# Fitting a minibinder to an ASCH domain

The surface we are covering belongs to an ASCH domain-containing protein from Alphaproteobacteria. It runs from loops rich in glycine, leucine and aromatic residues, past an exposed tryptophan, to a short helix bearing arginine and histidines. Our 94-residue binder lays a long loop and three helices across it.

Here is the target: MLTIDMLRTAPALSIRQPWAELLISGRKDIEVRAWTDRYRGPLWIHTGTKIDDLASSRFGQGTLFTGGLIGIAELYDIRLLTRHLFHAWHSRHLDFSPFPFDKELYGWIFSKMVRLEQPCSAKGALGLYKPDLSNVPPNALEELLREWR

And here is the starting binder: NDNYRYDDDYRYAEDDEDDEDDEIDDEEQAKRYSARNGPRAQGVSELDKALTKLIDAIGDVLEAELKSLGMSEAAVFAIVAAVDAALLYIKDNL

Backbone model:
């Protein structure tokens, strides 16, 4: 069961828009990275200040929030991808890049996503990190828990 | 219950360099993250990597054989992906 204390201690992952919006809206549930971590569980979704304009156009995304936290997602698993899985899971990750033969790719697999009703400005960092939650009001955490159930 | 496996060792978001972090390509990000976090950054064991690469090699052989039988590329990829998923499930339950 997700609790307020778990939200306050959960790490964050920064994802460039529109990929963060595609994730939090449920349009994608796999984020592809060349790196991995042992963490599994609730993960704050942060978006940086930059937008991937080509992707935004491709997916018909309008104005997007940048520079903060947009919601929380449950990181269910992280898995090294094979070429065949990368192809078969395209509808889940939405990455149109060719599968590389010279590096390892990992699928970060999310099982549940809940949006903050109001996005909250926050600084990002490299990899997984502890987010600054000072701009997240306590009622927003209660709303997240309510929606999570 | 430890299903979430969260950890207090993560760095805080204490600087305003998130713009620069967004500009670093994923491969460079991986290198810096692994260097800073050591074993913590190892979410997939070397045994898991080796088994996954073996499964991938099996998939390549199966792909070639199915294509030699005249199957469409779409059908071949669907079958091999299903086989990959099954093998990965077995691996995860050893």
């Amino acid at each position: 069961m997700l609790t307020i204390d778990m939200l306050r201690t959960a790490p964050a992952l920064s994802i460039r828009q529109p990929w963060a919006e595609l994730l939090i809206s449920g349009r994608k549930d796999i984020e592809v990275r060349a790196w991995t971590d042992r963490y599994r569980g609730p993960l704050w979704i942060h978006t940086g200040t930059k937008i991937d304009d080509l992707a935004s156009s491709r997916f018909g995304q309008g104005t997007l929030f940048t520079g903060g936290l947009i919601g929380i997602a449950e990181l269910y698993d992280i898995r090294l991808l094979t070429r065949h899985l990368f192809h078969a899971w395209h509808s889940r990750h939405l990455d149109f890049s060719p599968f590389p033969f010279d590096k390892e790719l990992y699928g970060w697999i999310f099982s549940k996503m809940v949006r903050l009703e109001q996005p909250c400005s926050a600084k990002g960092a490299l990899g997984l990190y502890k987010p600054d939650l000072s701009n997240v009001p306590p009622n927003a955490l209660e709303e997240l828990l309510r929606e999570w159930r | 219950n430890d299903n979430y496996r969260y950890d207090d060792d993560y760095r805080y978001a204490e600087d305003d360099e998130d713009d620069e972090d967004d500009e670093i390509d994923d491969e460079e990000q991986a290198k810096r993250y692994s260097a800073r976090n050591g074993p913590r950054a190892q979410g997939v064991s070397e045994l898991d990597k080796a088994l996954t690469k073996l499964i991938d090699a099996i998939g390549d052989v199966l792909e070639a054989e199915l294509k030699s039988l005249g199957m469409s590329e779409a059908a071949v990829f669907a079958i091999v992906a299903a086989v990959d998923a099954a093998l990965l499930y077995i691996k995860d339950n050893l």

Every structure and verdict here comes from computation, with no affinity measured. Each variant changes binder residues in the working design, the best so far, and is compared with it.

## The binder's loops and the edges of its helices

We begin with Y12K + D22V + R40N + D84K. In the loops, Y12 rests on target K130, D22 touches target R16 and K50, and R40 pairs backbones with target R38. On helix 3, D84 hydrogen-bonds to target T82.

This variant is predicted to bind far worse, with no reliable placement on the target. A lysine near the target's arginine-bearing helix may be unwelcome, but any of the changes could be responsible.

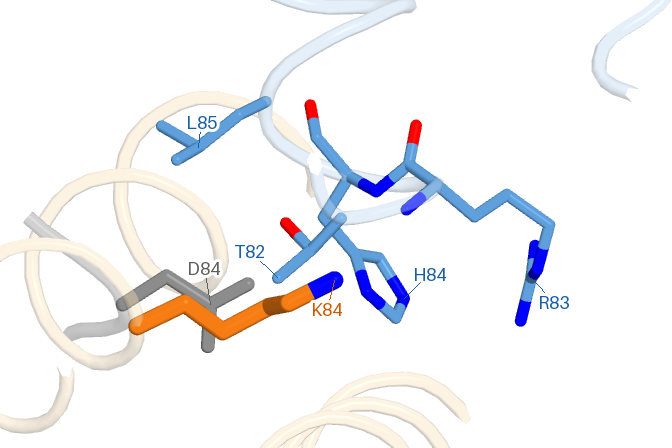
D84K beside target T82, R83, H84 and L85, with the old side chain gray, the new one orange and the target blue. Here and below, any dashes link polar atoms that lie close in one sampled model; the text goes by what most predictions agree on, which may be fewer bonds.

Now take N3D + D8R, in the long loop. N3 has no lasting contact, while D8 forms a salt bridge with target K130.

The ranking hardly moves, so we keep the starting design. The bridge disappears and the binder shifts, suggesting that this charge pair is dispensable.

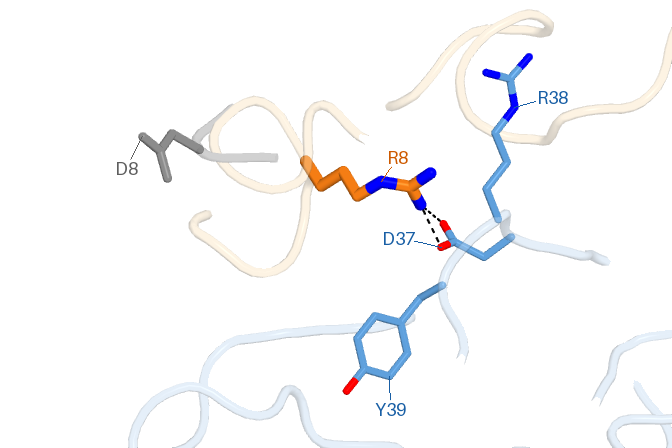
D8R with target D37, R38 and Y39.

In Q29E + P39A + A41S + V80T, Q29 on helix 1 lies against target L126, and V80 on helix 3 against target H84. In the connecting loop, P39 has no regular partner and A41 grazes target T36 and D37.

The predicted effect is negative, and the binder's position becomes uncertain. Making two packing residues more polar could be costly, as could removing proline's backbone restraint.

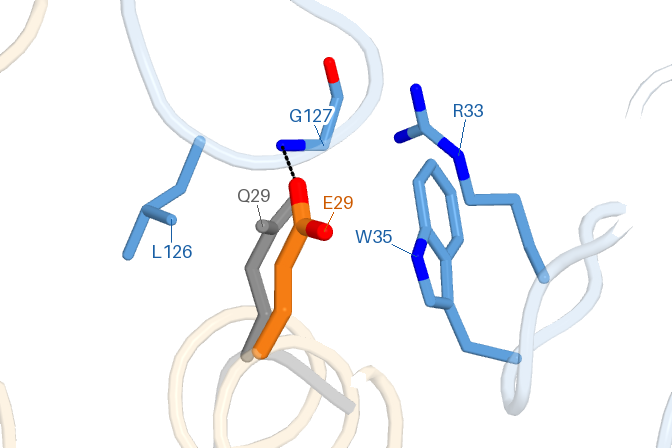
Q29E near target R33, W35, L126 and G127.

## Around the target's W35 and H84

Next comes Y12F + Y33I + D60N. Y12 lies on target K130. Y33, on helix 1, packs against target W35, G127 and L128 and hydrogen-bonds to D37. D60, on helix 2, pairs with target R83.

The modelled interface improves, making this the working design. F12 keeps its contact, N60 holds R83 by a hydrogen bond, and I33 sits among target W35, L126 and G127. Isoleucine plausibly suits that nonpolar patch, though its contribution is not isolated.

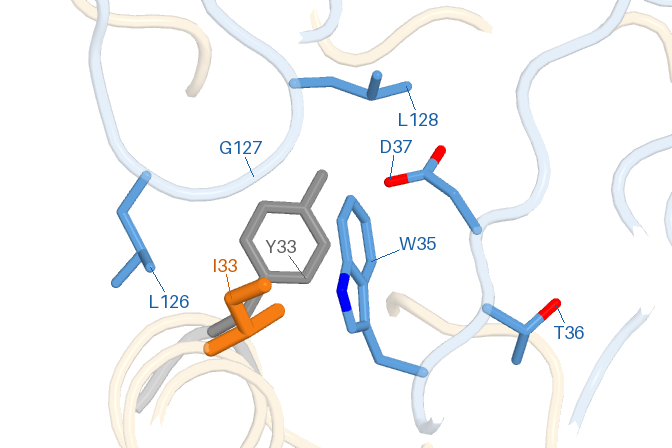
Y33I among target W35, D37, L126, G127 and L128.

Consider Y4F + E27D + F77Y. Loop residue Y4 brushes target Y39, E27 on helix 1 touches target K103, and F77 on helix 3 leans on target H84 and H87.

The prediction is essentially unchanged, and we set the variant aside. F4 only skims the target, D27 gains a salt bridge to K103, and Y77 hydrogen-bonds to target R83. Exposed polar contacts compete with water, which may explain the small return.

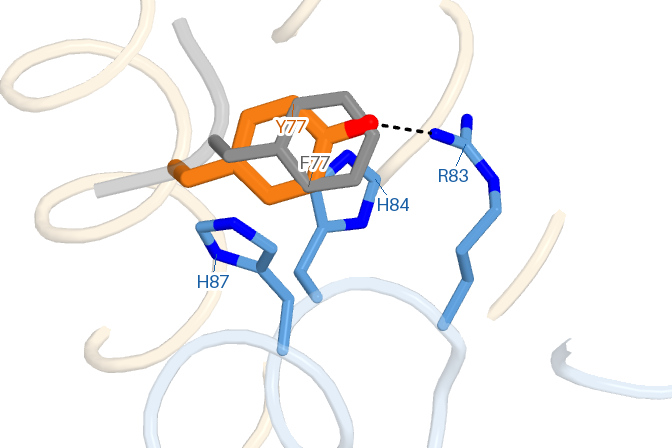
F77Y alongside target R83, H84 and H87.

With N60D + D84T, we alter the residue that hydrogen-bonds to target R83, and the aspartate that touches target T82 and L85.

This variant ranks far better and becomes the working design. D60 recovers its salt bridge and also hydrogen-bonds to target H84, while T84 packs on target L85. Farther away, binder A41 and G43 gain backbone hydrogen bonds to target T36. The likely logic is an acid facing arginine and an uncharged residue facing leucine, though the two share the credit.

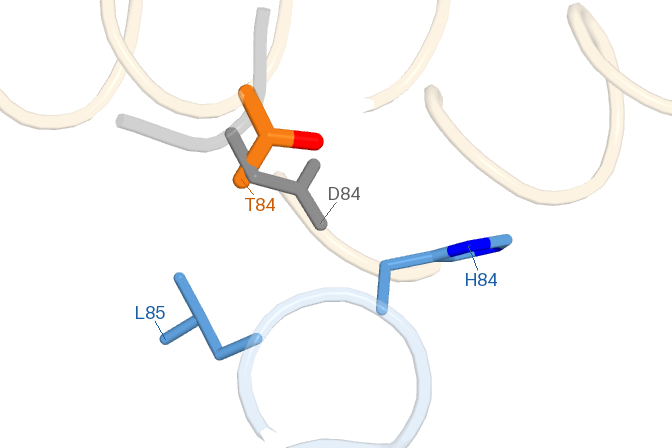
D84T next to target H84 and L85.

Then we have I33Y + D56E + G59L. I33 occupies the target's W35 patch. On helix 2, D56 hydrogen-bonds to target T82 and the backbone of R83 and H84, which G59 just reaches.

The predicted effect is neutral, so the working design stands. Y33 regains target D37, E56 preserves the hydrogen bonds, and L59 packs on H84. Either acid seems able to serve at 56, and isoleucine now looks optional at 33.

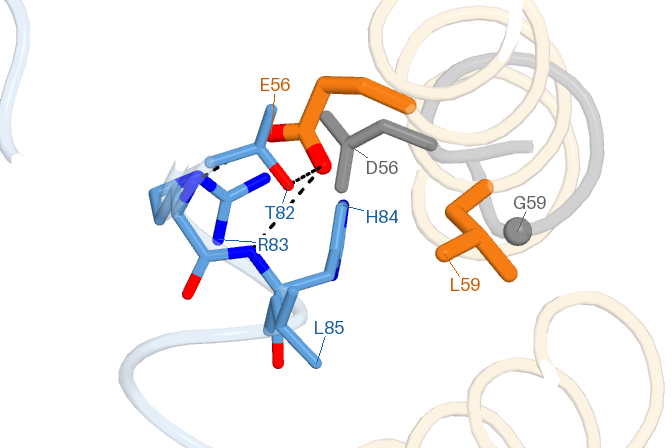
D56E and G59L facing target T82, R83, H84 and L85.

## The target's S14 and H46, and the neighbouring loops

Turn to D22Y + R32L + K91A. Loop residue D22 now only grazes target R16. R32 on helix 1 packs on target L126, and K91 on helix 3 sits near the like charge of target R79.

The variant is predicted to bind better, and we carry it forward. Y22 settles against target S14, H46, G48, G124 and A125, while binder E23 gains hydrogen bonds to target R16 and T49. L32 keeps L126, and A91 has no steady contact. Small target residues probably leave room for the ring, though removing a repulsion may also help.

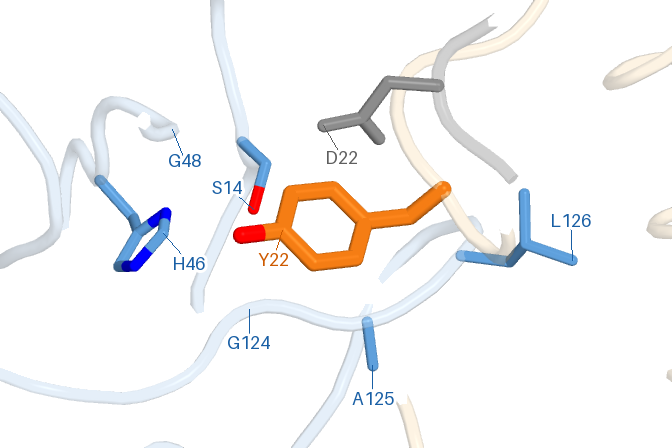
D22Y with target S14, H46, G48, G124 and A125.

What about D16G + E17L + R40L? Neither loop acid has a consistent partner, whereas R40 makes backbone hydrogen bonding contact with target R38.

The modelled interface deteriorates, and we discard the variant. G16 bonds to the backbone of target T49 and K50, and L17 reaches target S14, G124 and A125, the site used by Y22. The binder shifts, L40 nearly leaves R38, and binder Y10 loses contacts. The new contacts apparently cost an existing arrangement.

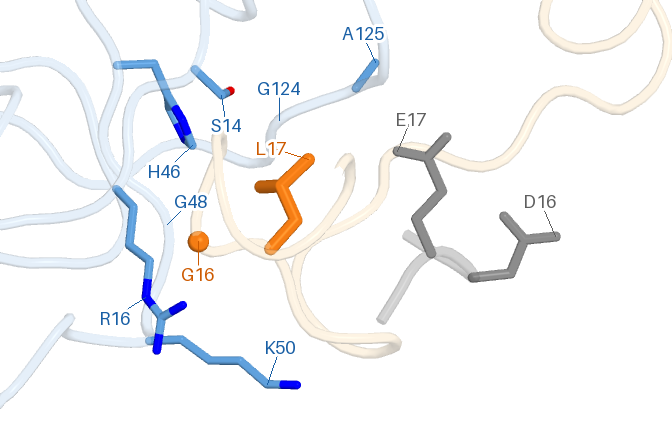
E17L and D16G near target S14, K50, G124 and A125.

In A41S + T52A, the A41 backbone starts out bonded to target T36, and T52 on helix 2 rests on target T82.

The variant ranks about level and is not kept. S41 loses its hydrogen bond, and A52 touches target L80 instead. Neither original side chain appears essential.

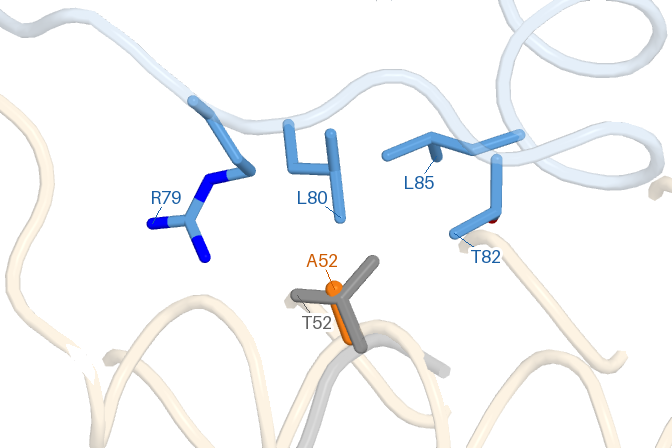
T52A beside target R79, L80, T82 and L85.

Y22N + D92W replaces the ring lying against target S14 and H46, and the helix 3 acid paired with target R79.

Here the predicted effect is negative, so both original residues stay. N22 merely brushes target R16, binder E23 loses its bonds to target R16 and T49, and W92 packs on R79 without a salt bridge. This fits a ring anchoring the loop, although the lost charge pair could matter too.

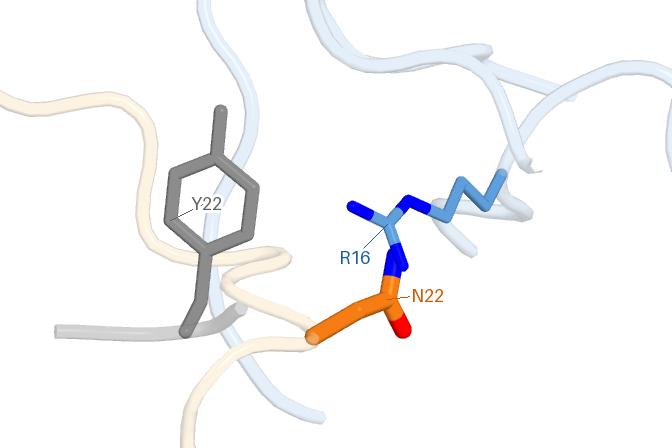
Y22N with target R16.

Now look at E23G + A41Q + T52A. E23 hydrogen-bonds to target R16, T49 and K50; A41 bonds to target T36; T52 touches target T82.

Predicted binding is about the same, and we stay with the working design. The binder shifts, G23 bonding to target R33, Q41 to R38, and A52 touching L80. Even Y22 loses part of its site, so new backbone bonds may be compensating.

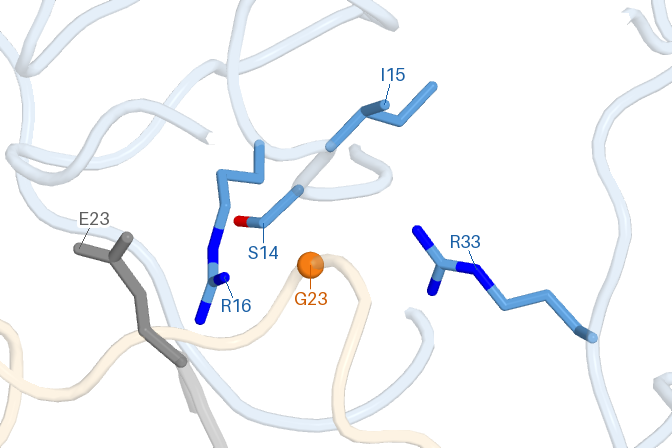
E23G near target S14, I15, R16 and R33.

## The target's R79 to W89 stretch and the Y129 loop

K53E + D56L + D60Y falls entirely on helix 2. K53 packs on target L80 and pairs with E104, while D56 and D60 make the polar network around target T82, R83 and H84.

The variant ranks far worse and finds no dependable pose, so we drop it. Presumably E53 repels E104, while leucine and tyrosine cannot replace the carboxylates. We cannot separate those costs.

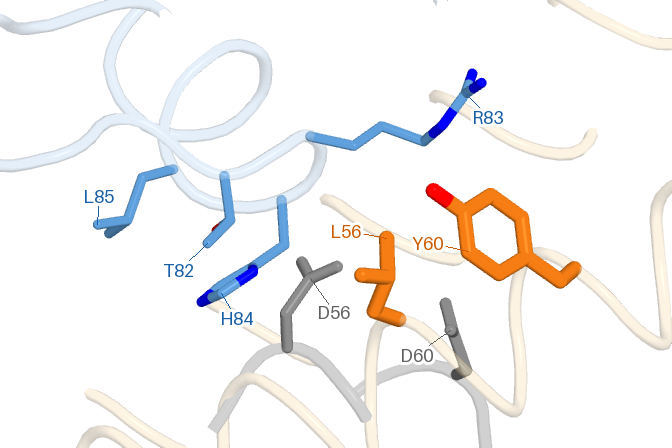
D56L and D60Y opposite target T82, R83, H84 and L85.

Take F12Y + A13D + Y22F + K53Y. F12 touches target K130, A13 touches target K123 and Y129, Y22 fills its site by target H46, and K53 pairs with target E104.

The modelled interface holds level, and nothing is carried forward. Y12 and D13 lose their contacts, but F22 retains most of tyrosine's, and Y53 hydrogen-bonds to E104. The ring at 22 seems to matter more than its hydroxyl, and 53 evidently need not be positive.

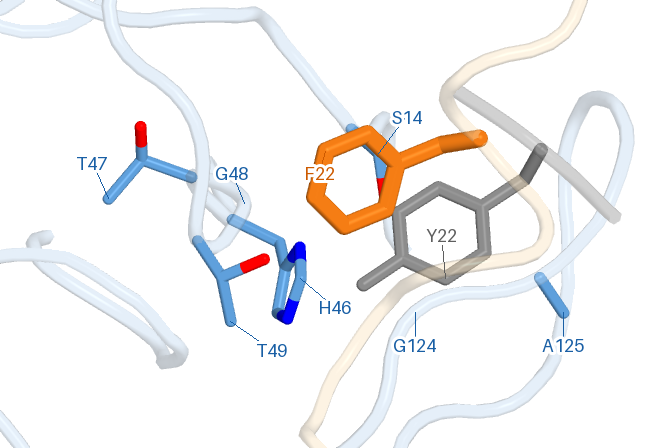
Y22F against target S14, H46, G48 and G124.

T52D + T84M exchanges two threonines, the first against target T82 and the second against target H84 and L85.

This one is predicted to bind worse and is set aside. D52 gains a salt bridge to target R79, but M84 no longer touches L85, and binder L88 loses R79. Longer or charged side chains may disturb how these helices sit.

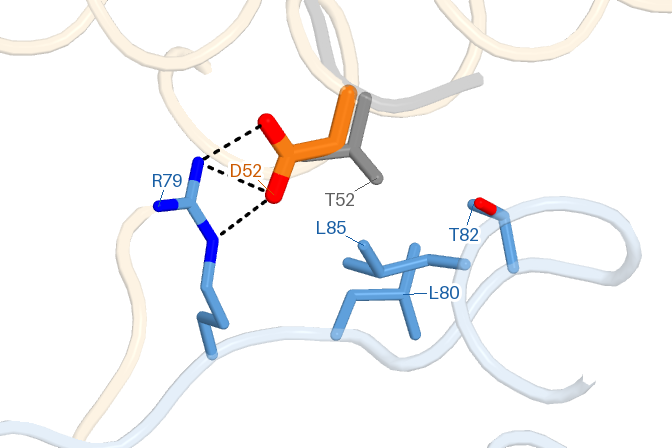
T52D near target R79, L80, T82 and L85.

Then comes D2N + D15P + E27D + A85L. D2 skims target R38, and E27 skims target K103. Neither D15 in the loop nor A85 on helix 3 has a steady partner.

The modelled interface improves, and we adopt the variant. N2 is free, P15 packs on target A125 and Y129, D27 pairs with K103, and binder L85 reaches target A88 and W89. Binder F12 takes over much of Y10's packing, against target P11, Y39 and L128. Since E27D appeared earlier in a neutral variant, the added nonpolar contacts are the likelier explanation.

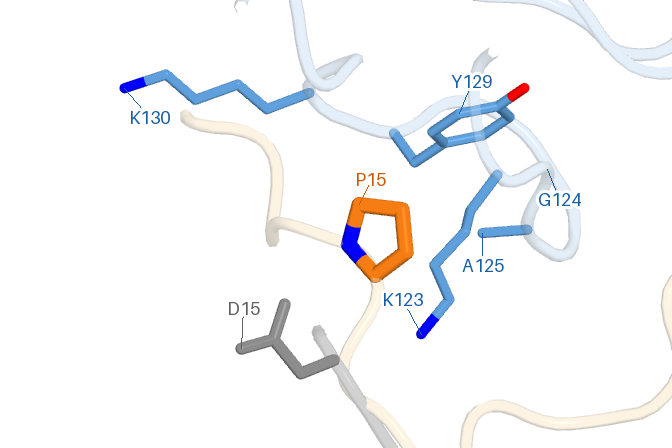
D15P beside target K123, G124, A125, Y129 and K130.

This is our best design overall, ranking far above the start with a confidently predicted interface: NNNYRYDDDYRFAEPDEDDEDYEIDDDEQAKLISARNGPRAQGVSELDKALTKLIDAIGDVLEAELKSLGMSEAAVFAIVAAVTLALLYIADNL

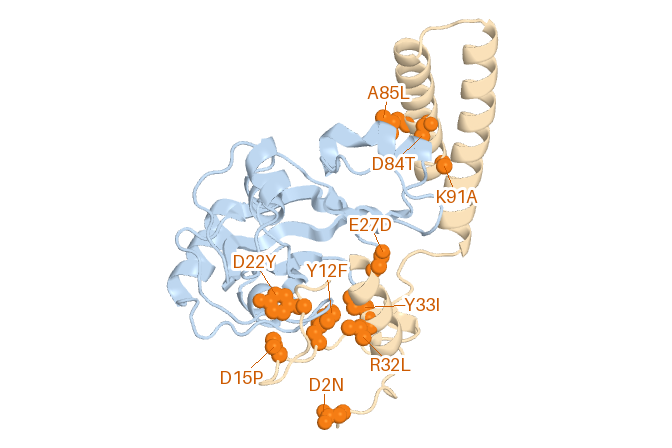
The final complex, with the target pale blue, the binder pale orange and side chains that differ from the start as orange spheres.

## What this target wants

The predictions favor acids at binder 56 and 60, facing target T82, R83 and H84. Beside them, they favor compact, uncharged threonine at 84 and leucine at 85, reaching target W89. Position 53 suits a hydrogen-bond donor for target E104, and aspartate at 92 complements target R79.

In the long loop, they favor an aromatic ring at 22 against target S14 and H46, with phenylalanine at 12 and proline at 15 near target Y129. On helix 1, leucine at 32 and isoleucine or tyrosine at 33 cover the target's L126 and W35 patch.

They argue against stripping the helix 2 acids while reversing the charge at 53, against long side chains at 84, and against new loop contacts that displace established ones. Because the changes come in groups, these preferences remain inferences, and whether any design really binds is unknown.